Biochemist: The target is a DUF2173 domain-containing protein from Halothiobacillus, with this sequence: MIKQLKNIEGVLAVVVFSEGLNPEPMAVHGDMPIEEAKRLSRFANDYMRMLQGMVDQFAHFAPSTRWNPVDGWAVHGPMFSAYGWGNLACVVDNRKVNHNFIQEVRDAFVNM

The starting nanobody, numbered sequentially, is: EVQLVESGGGLVQAGGSLRLSCVASGITLEGRLTAWYRQPPGNERDWVATIYDDETYYADSVKGRFTVSRDNAKNTLYLQMNSLEPEDTATYYCWDYEYNIWGQGTLVTVSS

Co-folded model of the target and the binder:
Amino acid sequence: MIKQLKNIEGVLAVVVFSEGLNPEPMAVHGDMPIEEAKRLSRFANDYMRMLQGMVDQFAHFAPSTRWNPVDGWAVHGPMFSAYGWGNLACVVDNRKVNHNFIQEVRDAFVNM
Amino acid sequence: EVQLVESGGGLVQAGGSLRLSCVASGITLEGRLTAWYRQPPGNERDWVATIYDDETYYADSVKGRFTVSRDNAKNTLYLQMNSLEPEDTATYYCWDYEYNIWGQGTLVTVSS
């Protein structure tokens, strides 16, 4: 899973973080400084909790019991994107990732 | 069957040291993300330390006092705890990230 993510071209850093009110980086792969990893950990933890709390809203878009639990999220910027799944988050360079990136990430988590 | 079994807990005076062990069966620890957590009485489990490949990570509260290590030949994870404080009193758990499997825990009590 983490090994699969770090081998995907374009992935700049992968952070596994502790869950809870004060998340901390438990492992960091890539060139992300620890202070940046702390910030990503806090964002990823808080964002996942917010999305999970909103899960009933998602049934309005695509009715399905498969929204709960929320599996992950993605944020796309013009040059970089961030992805979260469970207690893992990564940052990628948009110009280096291929169009199958999201599916490759999902496959890494499903095959756990 | 995958199992993690902790041992080495006990009663120790403040300022003392203990070494905890976690013996794994059904998986090989080398290369895996494995961690120590602790649960203080009446509180949630808190992350303590991680080893992934040969890199180690520590919660801020234990940095400089605790050391996590792995003996690949014995398939055993260790937590060396030095300069123990009463606030370190907790049940300590070994955890494997990919399988999300916990040991039974070993109790550490630090008296003043």

Structural biologist: All structures and binding changes here are computed predictions, not measurements.

Biochemist: What does Tyr57Asn + Ala59Asn + Glu98Phe do?

Structural biologist: Predicted binding is much weaker. Tyr57, in CDR2, lay against the target's Met26, Ala27 and Val28 strand, while Ala59 and Glu98 only grazed the target. No reliable pose emerges to apportion blame.

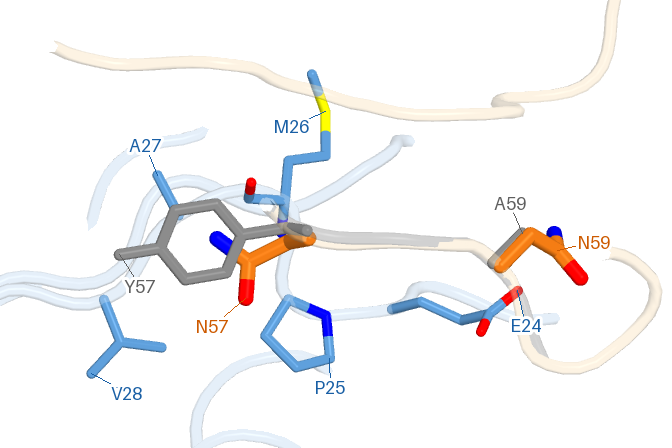
Tyr57Asn + Ala59Asn overlaid on the earlier pose near target Glu24 to Val28, with old side chains gray, new ones orange and target residues blue. Each close-up shows one of several predicted models, with close polar atoms joined by dashes; the discussion ignores those that don't recur across predictions.

Biochemist: And Tyr57Asn alone?

Structural biologist: Predicted binding is reduced, again with an uncertain pose. Tyrosine also hydrogen-bonded to the target's Val28 backbone, and asparagine is probably too small to cover that strand.

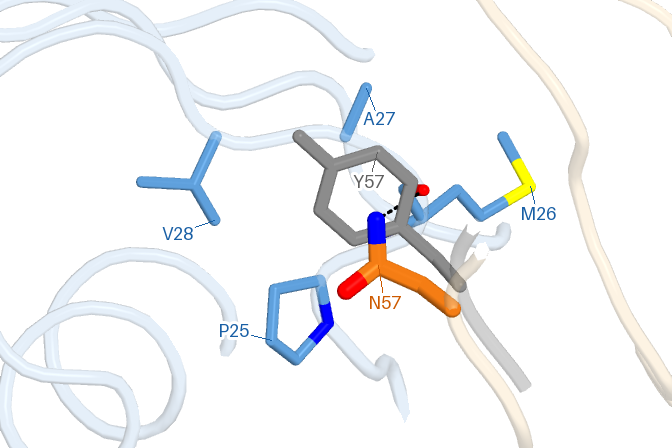
Tyr57Asn beside target Met26, Ala27 and Val28.

Biochemist: How does Leu33Val + Asp53Thr fare?

Structural biologist: The calculation disfavors it and cannot place it confidently. Leu33, in CDR1, rested on target Val16 and Ala27, which valine may struggle to reach. Asp53 only brushed target Lys6, but either mutation could matter.

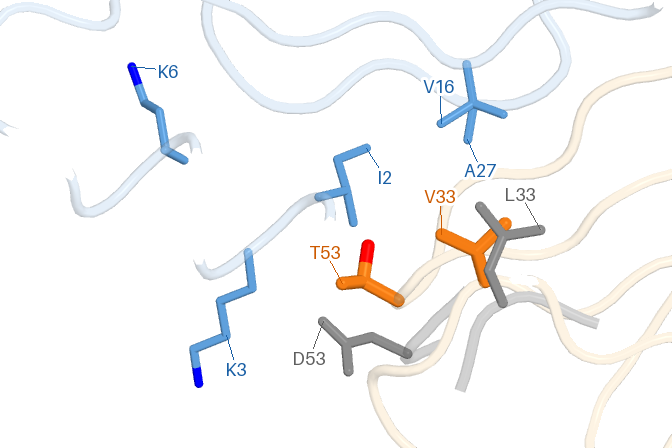
Leu33Val + Asp53Thr near target Lys6, Val16 and Ala27.

Biochemist: What about Leu33Pro + Asp53Ser + Tyr97Arg?

Structural biologist: That is predicted to be very damaging, with no dependable pose. Leu33 and CDR3's Tyr97 both covered target Val16, and Tyr97 also met Ile2. Proline and a charged arginine plausibly suit this hydrophobic patch poorly.

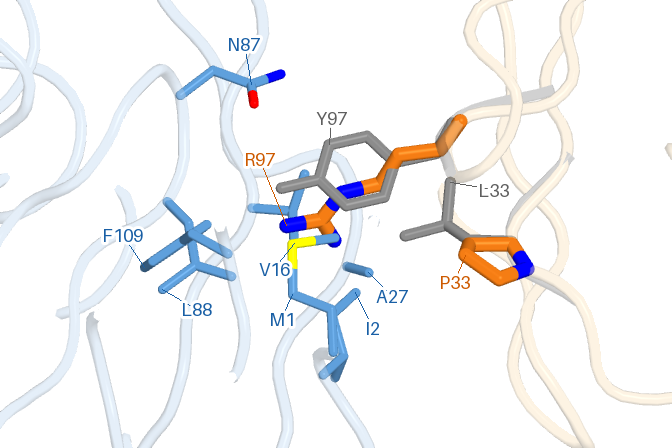
Tyr97Arg + Leu33Pro overlaid on the earlier pose near target Ile2, Val16 and Ala27.

Biochemist: And Thr34Leu + Tyr52Arg?

Structural biologist: The modelled interaction gets far weaker, and the pose is unresolved. Thr34 had no lasting contact, while CDR2's Tyr52 leaned on target Ile2. Arginine might be repelled by target Lys3, though the mutations aren't separated.

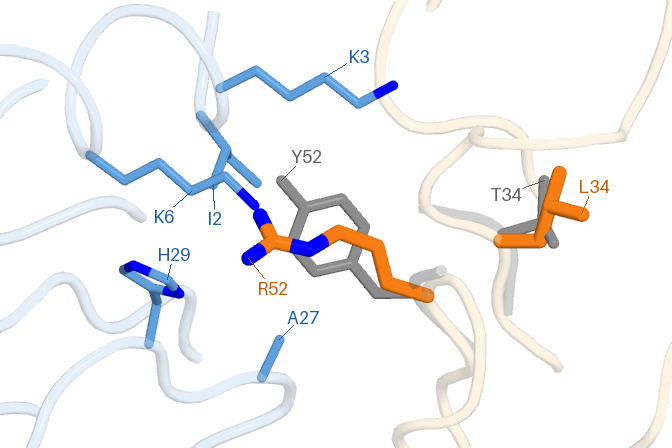
Tyr52Arg + Thr34Leu overlaid on the earlier pose near target Ile2 and Lys3.

Biochemist: What happens with Gly31Asp + Tyr57Trp?

Structural biologist: Predicted binding is improved, making this the reference. Trp57 covers the same target strand without tyrosine's hydrogen bond, so its broader ring may compensate. Asp31, like glycine, only skims target Lys3. This candidate alone can't divide the credit.

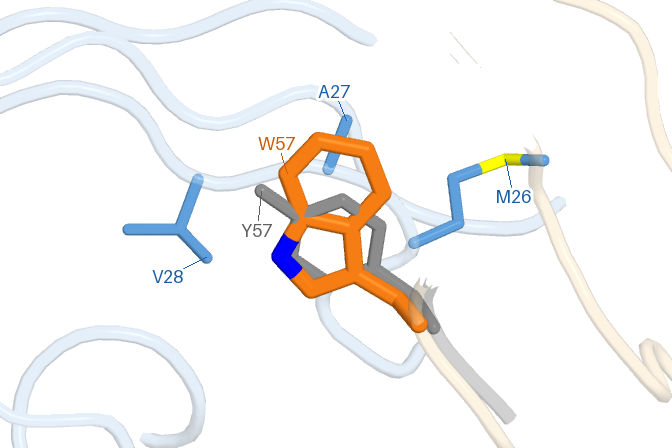
Tyr57Trp against target Met26, Ala27 and Val28.

Biochemist: Now Trp57Pro + Tyr97Phe?

Structural biologist: It is strongly disfavored by the calculation, with no trustworthy pose. Proline removes the large ring from the target strand, and phenylalanine drops the hydroxyl from a residue contacting target Met1, Val16 and Met112. I suspect the more drastic proline.

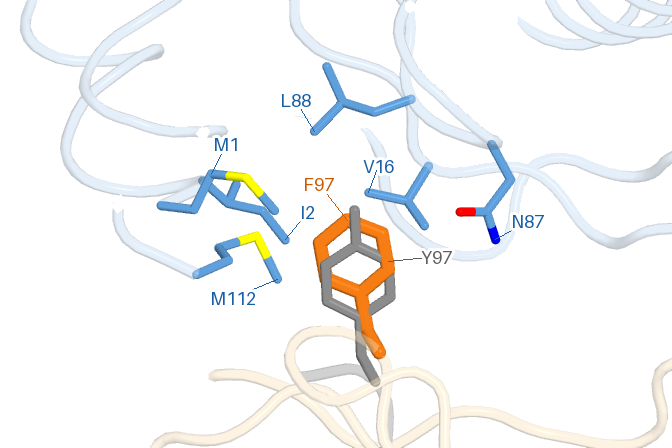
Tyr97Phe near target Met1, Val16 and Met112.

Biochemist: What of Thr28Ile + Asp31Gly + Trp57Tyr?

Structural biologist: Predicted binding is weaker. This is the starting nanobody plus Ile28, which makes no sustained contact. Tyr57 regains its hydrogen bond to target Val28 but no longer packs against it, hinting that coverage matters more.

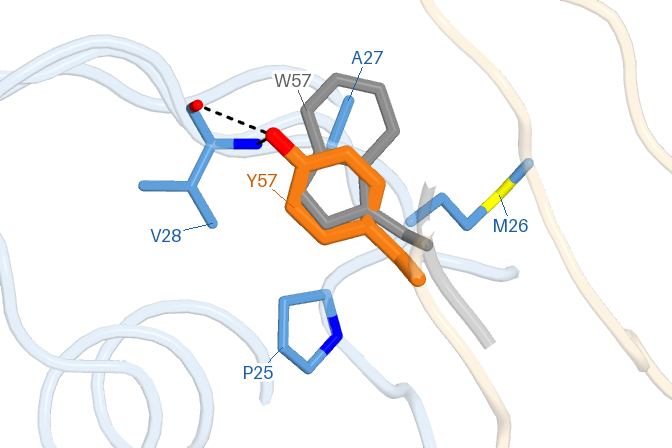
Trp57Tyr beside target Met26, Ala27 and Val28.

Biochemist: And Tyr52Asp?

Structural biologist: The calculation favors it, so it joins the reference. Tyrosine contacted target Ile2 and Lys3; aspartate instead hydrogen-bonds to target His29. The binder's Glu55 and Trp57 now reach His29 too, suggesting that a small hydrogen-bond acceptor lets CDR2 settle around that histidine.

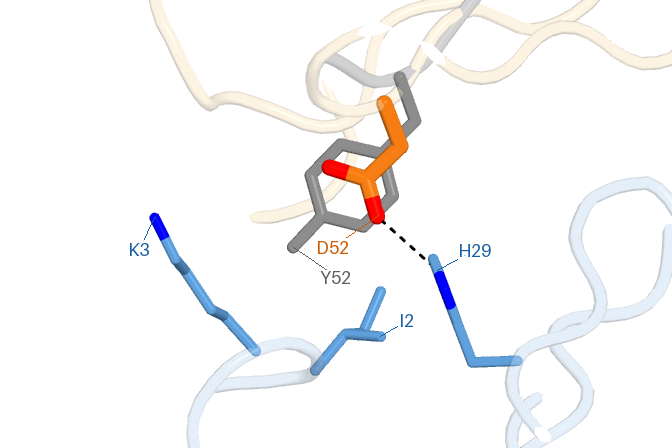
Tyr52Asp near target Ile2, Lys3 and His29.

Biochemist: How about Leu33Phe + Asp52Phe + Tyr97Lys?

Structural biologist: The modelled interaction gets weaker. Phe33 extends leucine's coverage to target Met26 and Ala27, but Phe52 cannot hydrogen-bond to His29. Lys97 bonds to target Asn87 and keeps Val16, while giving up Met1, Ile2 and Met112. Those losses may outweigh the gains.

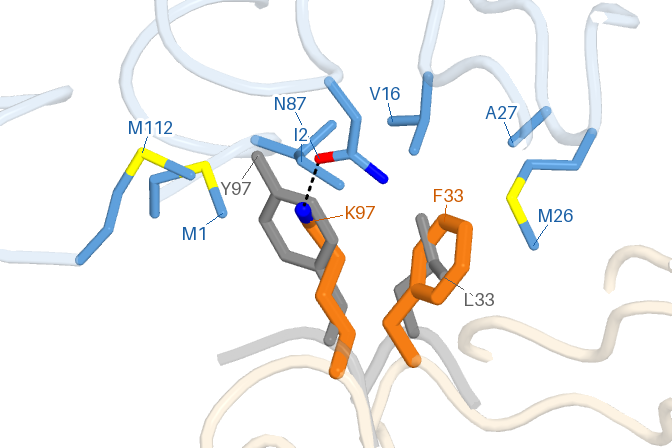
Tyr97Lys + Leu33Phe near target Ile2, Val16, Met26 and Asn87.

Biochemist: What does Glu98Ile do?

Structural biologist: Predicted binding is essentially unchanged, so the reference stays. Glutamate scarcely reached target Met1, whereas this CDR3 isoleucine lies against target Met112. The binder's Asp60 loses its salt bridge to target Lys38, possibly offsetting that.

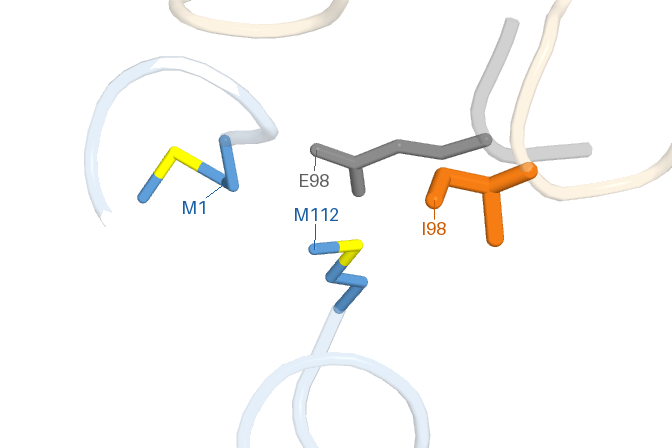
Glu98Ile near target Met1 and Met112.

Biochemist: And Leu33Phe + Glu55Asp + Glu98Ile?

Structural biologist: Predicted binding is stronger, and all three mutations enter the reference. Phe33 spans target Ile2, Val16, Met26 and Ala27, and Ile98 contacts Met1 and Met112. Asp55 trades glutamate's bond to His29 for a salt bridge with Lys3, which the binder's Asp53 relinquishes. The binder's Asp31, Arg32 and Asp52 also engage target Met1. Ile98 was neutral alone, and neither other mutation is isolated.

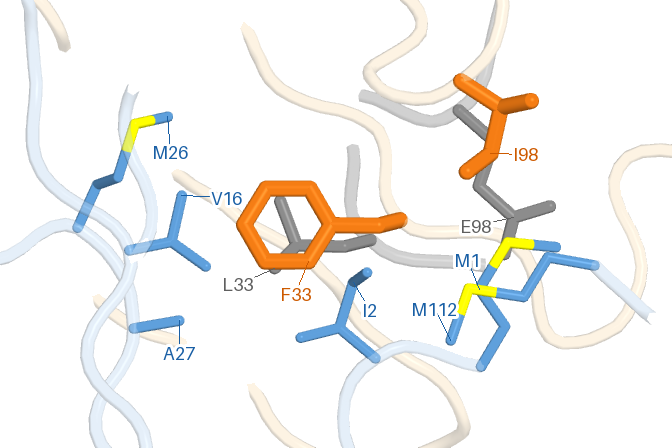
Leu33Phe + Glu98Ile against target Met1, Ile2, Val16, Met26, Ala27 and Met112.

Biochemist: What about Trp57Tyr by itself?

Structural biologist: Predicted binding is sharply reduced. Tyrosine hydrogen-bonds to the target's Val28 backbone but loses tryptophan's packing on Val28 and His29. The binder's Asp31, Arg32 and Asp52 also release target Met1, so the larger ring seems to position both CDR1 and CDR2.

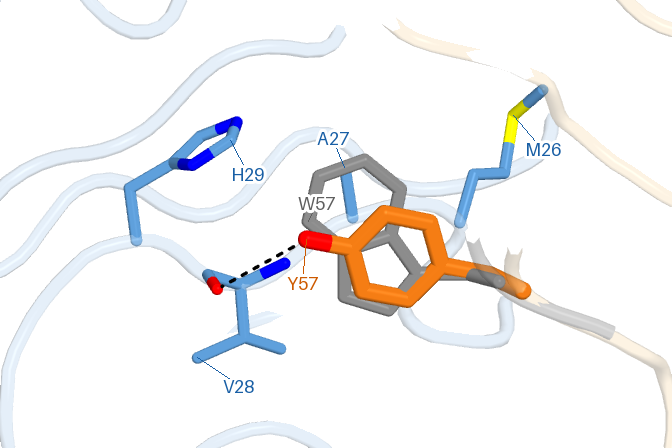
Trp57Tyr along target Met26 to His29.

Biochemist: And Asp52Tyr + Trp57Asn + Ile98Asp?

Structural biologist: The modelled interaction is much weaker. Tyr52 keeps a hydrogen bond to the target's Lys3 backbone but loses those to Met1, Ile2 and His29. Asn57 reaches only Met26 on the strand, and Asp98 hardly meets Met1 or Met112. Each could contribute.

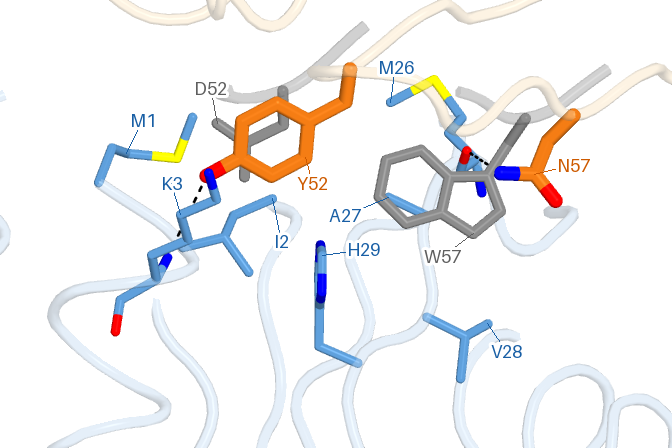
Asp52Tyr + Trp57Asn near target Met1 to Lys3 and Met26 to His29.

Biochemist: How does Tyr97Ser do?

Structural biologist: It is predicted to be highly damaging. Tyrosine covered target Ile2 and Val16, whereas serine merely brushes Met112, probably leaving a gap over the hydrophobic patch. CDR1 also loses hold of target Met1.

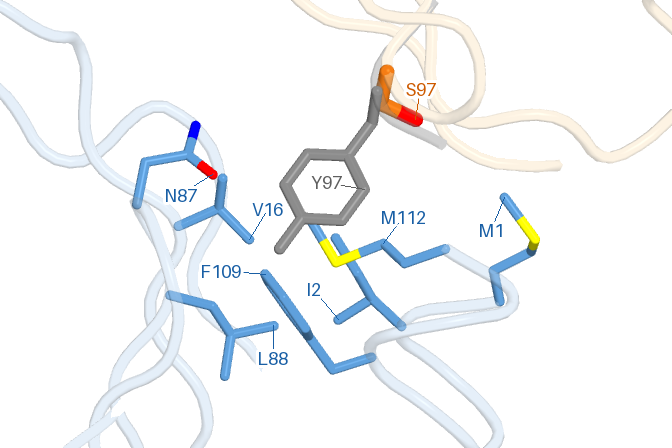
Tyr97Ser near target Ile2, Val16 and Met112.

Biochemist: And Trp57Glu?

Structural biologist: Predicted binding is far weaker, and no convincing pose remains. A flexible, charged glutamate presumably cannot replace the flat ring lying along target Met26 to His29.

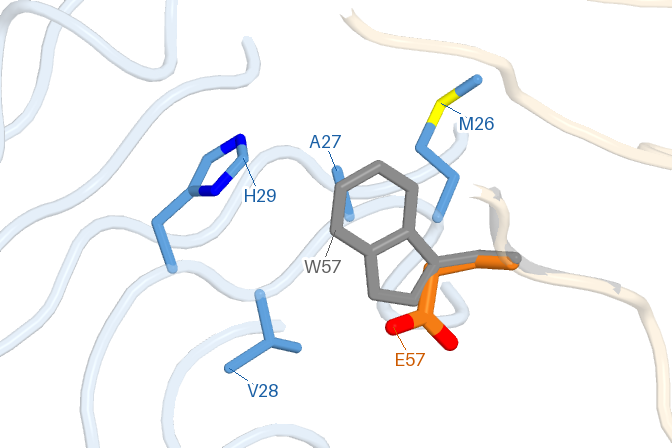
Trp57Glu overlaid on the earlier pose beside target Met26 to His29.

Biochemist: Which design is best overall?

Structural biologist: The one carrying Gly31Asp + Leu33Phe + Tyr52Asp + Glu55Asp + Tyr57Trp + Glu98Ile. Its predicted binding is much stronger than the starting nanobody's, with moderate confidence in the interface. Its sequence is: EVQLVESGGGLVQAGGSLRLSCVASGITLEDRFTAWYRQPPGNERDWVATIDDDDTWYADSVKGRFTVSRDNAKNTLYLQMNSLEPEDTATYYCWDYIYNIWGQGTLVTVSS

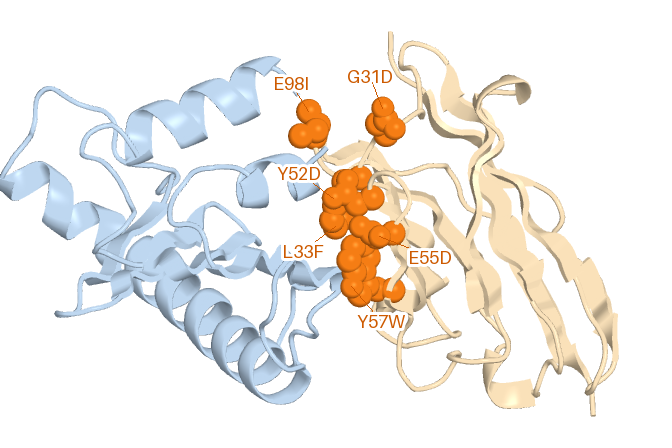
The final complex, with the target pale blue, the binder pale orange and side chains differing from the start as orange spheres.

Biochemist: So what does this target want from a binder?

Structural biologist: The predictions favor large rings over its hydrophobic surface: Trp57 along target Met26 to His29, and Tyr97 on target Ile2 and Val16. The unmutated Tyr37, Trp47 and Trp95 surround target Met26, whose backbone hydrogen-bonds to the binder's Thr50. At the polar edge, they favor the small, acidic Asp52, which bonds to target His29 and the backbone of Met1 to Lys3. Phe33 between the target strands, Asp55 beside Lys3, Asp31 at Met1 and Ile98 on the methionines fit too, though they are favored only in combination.

The predictions argue against shrinking binder residues 57 or 97, putting charge at 57, or restoring tyrosine at 52. Candidates with positive charge at 52 or 97, or valine or proline at 33, are also disfavored, though other mutations share the blame.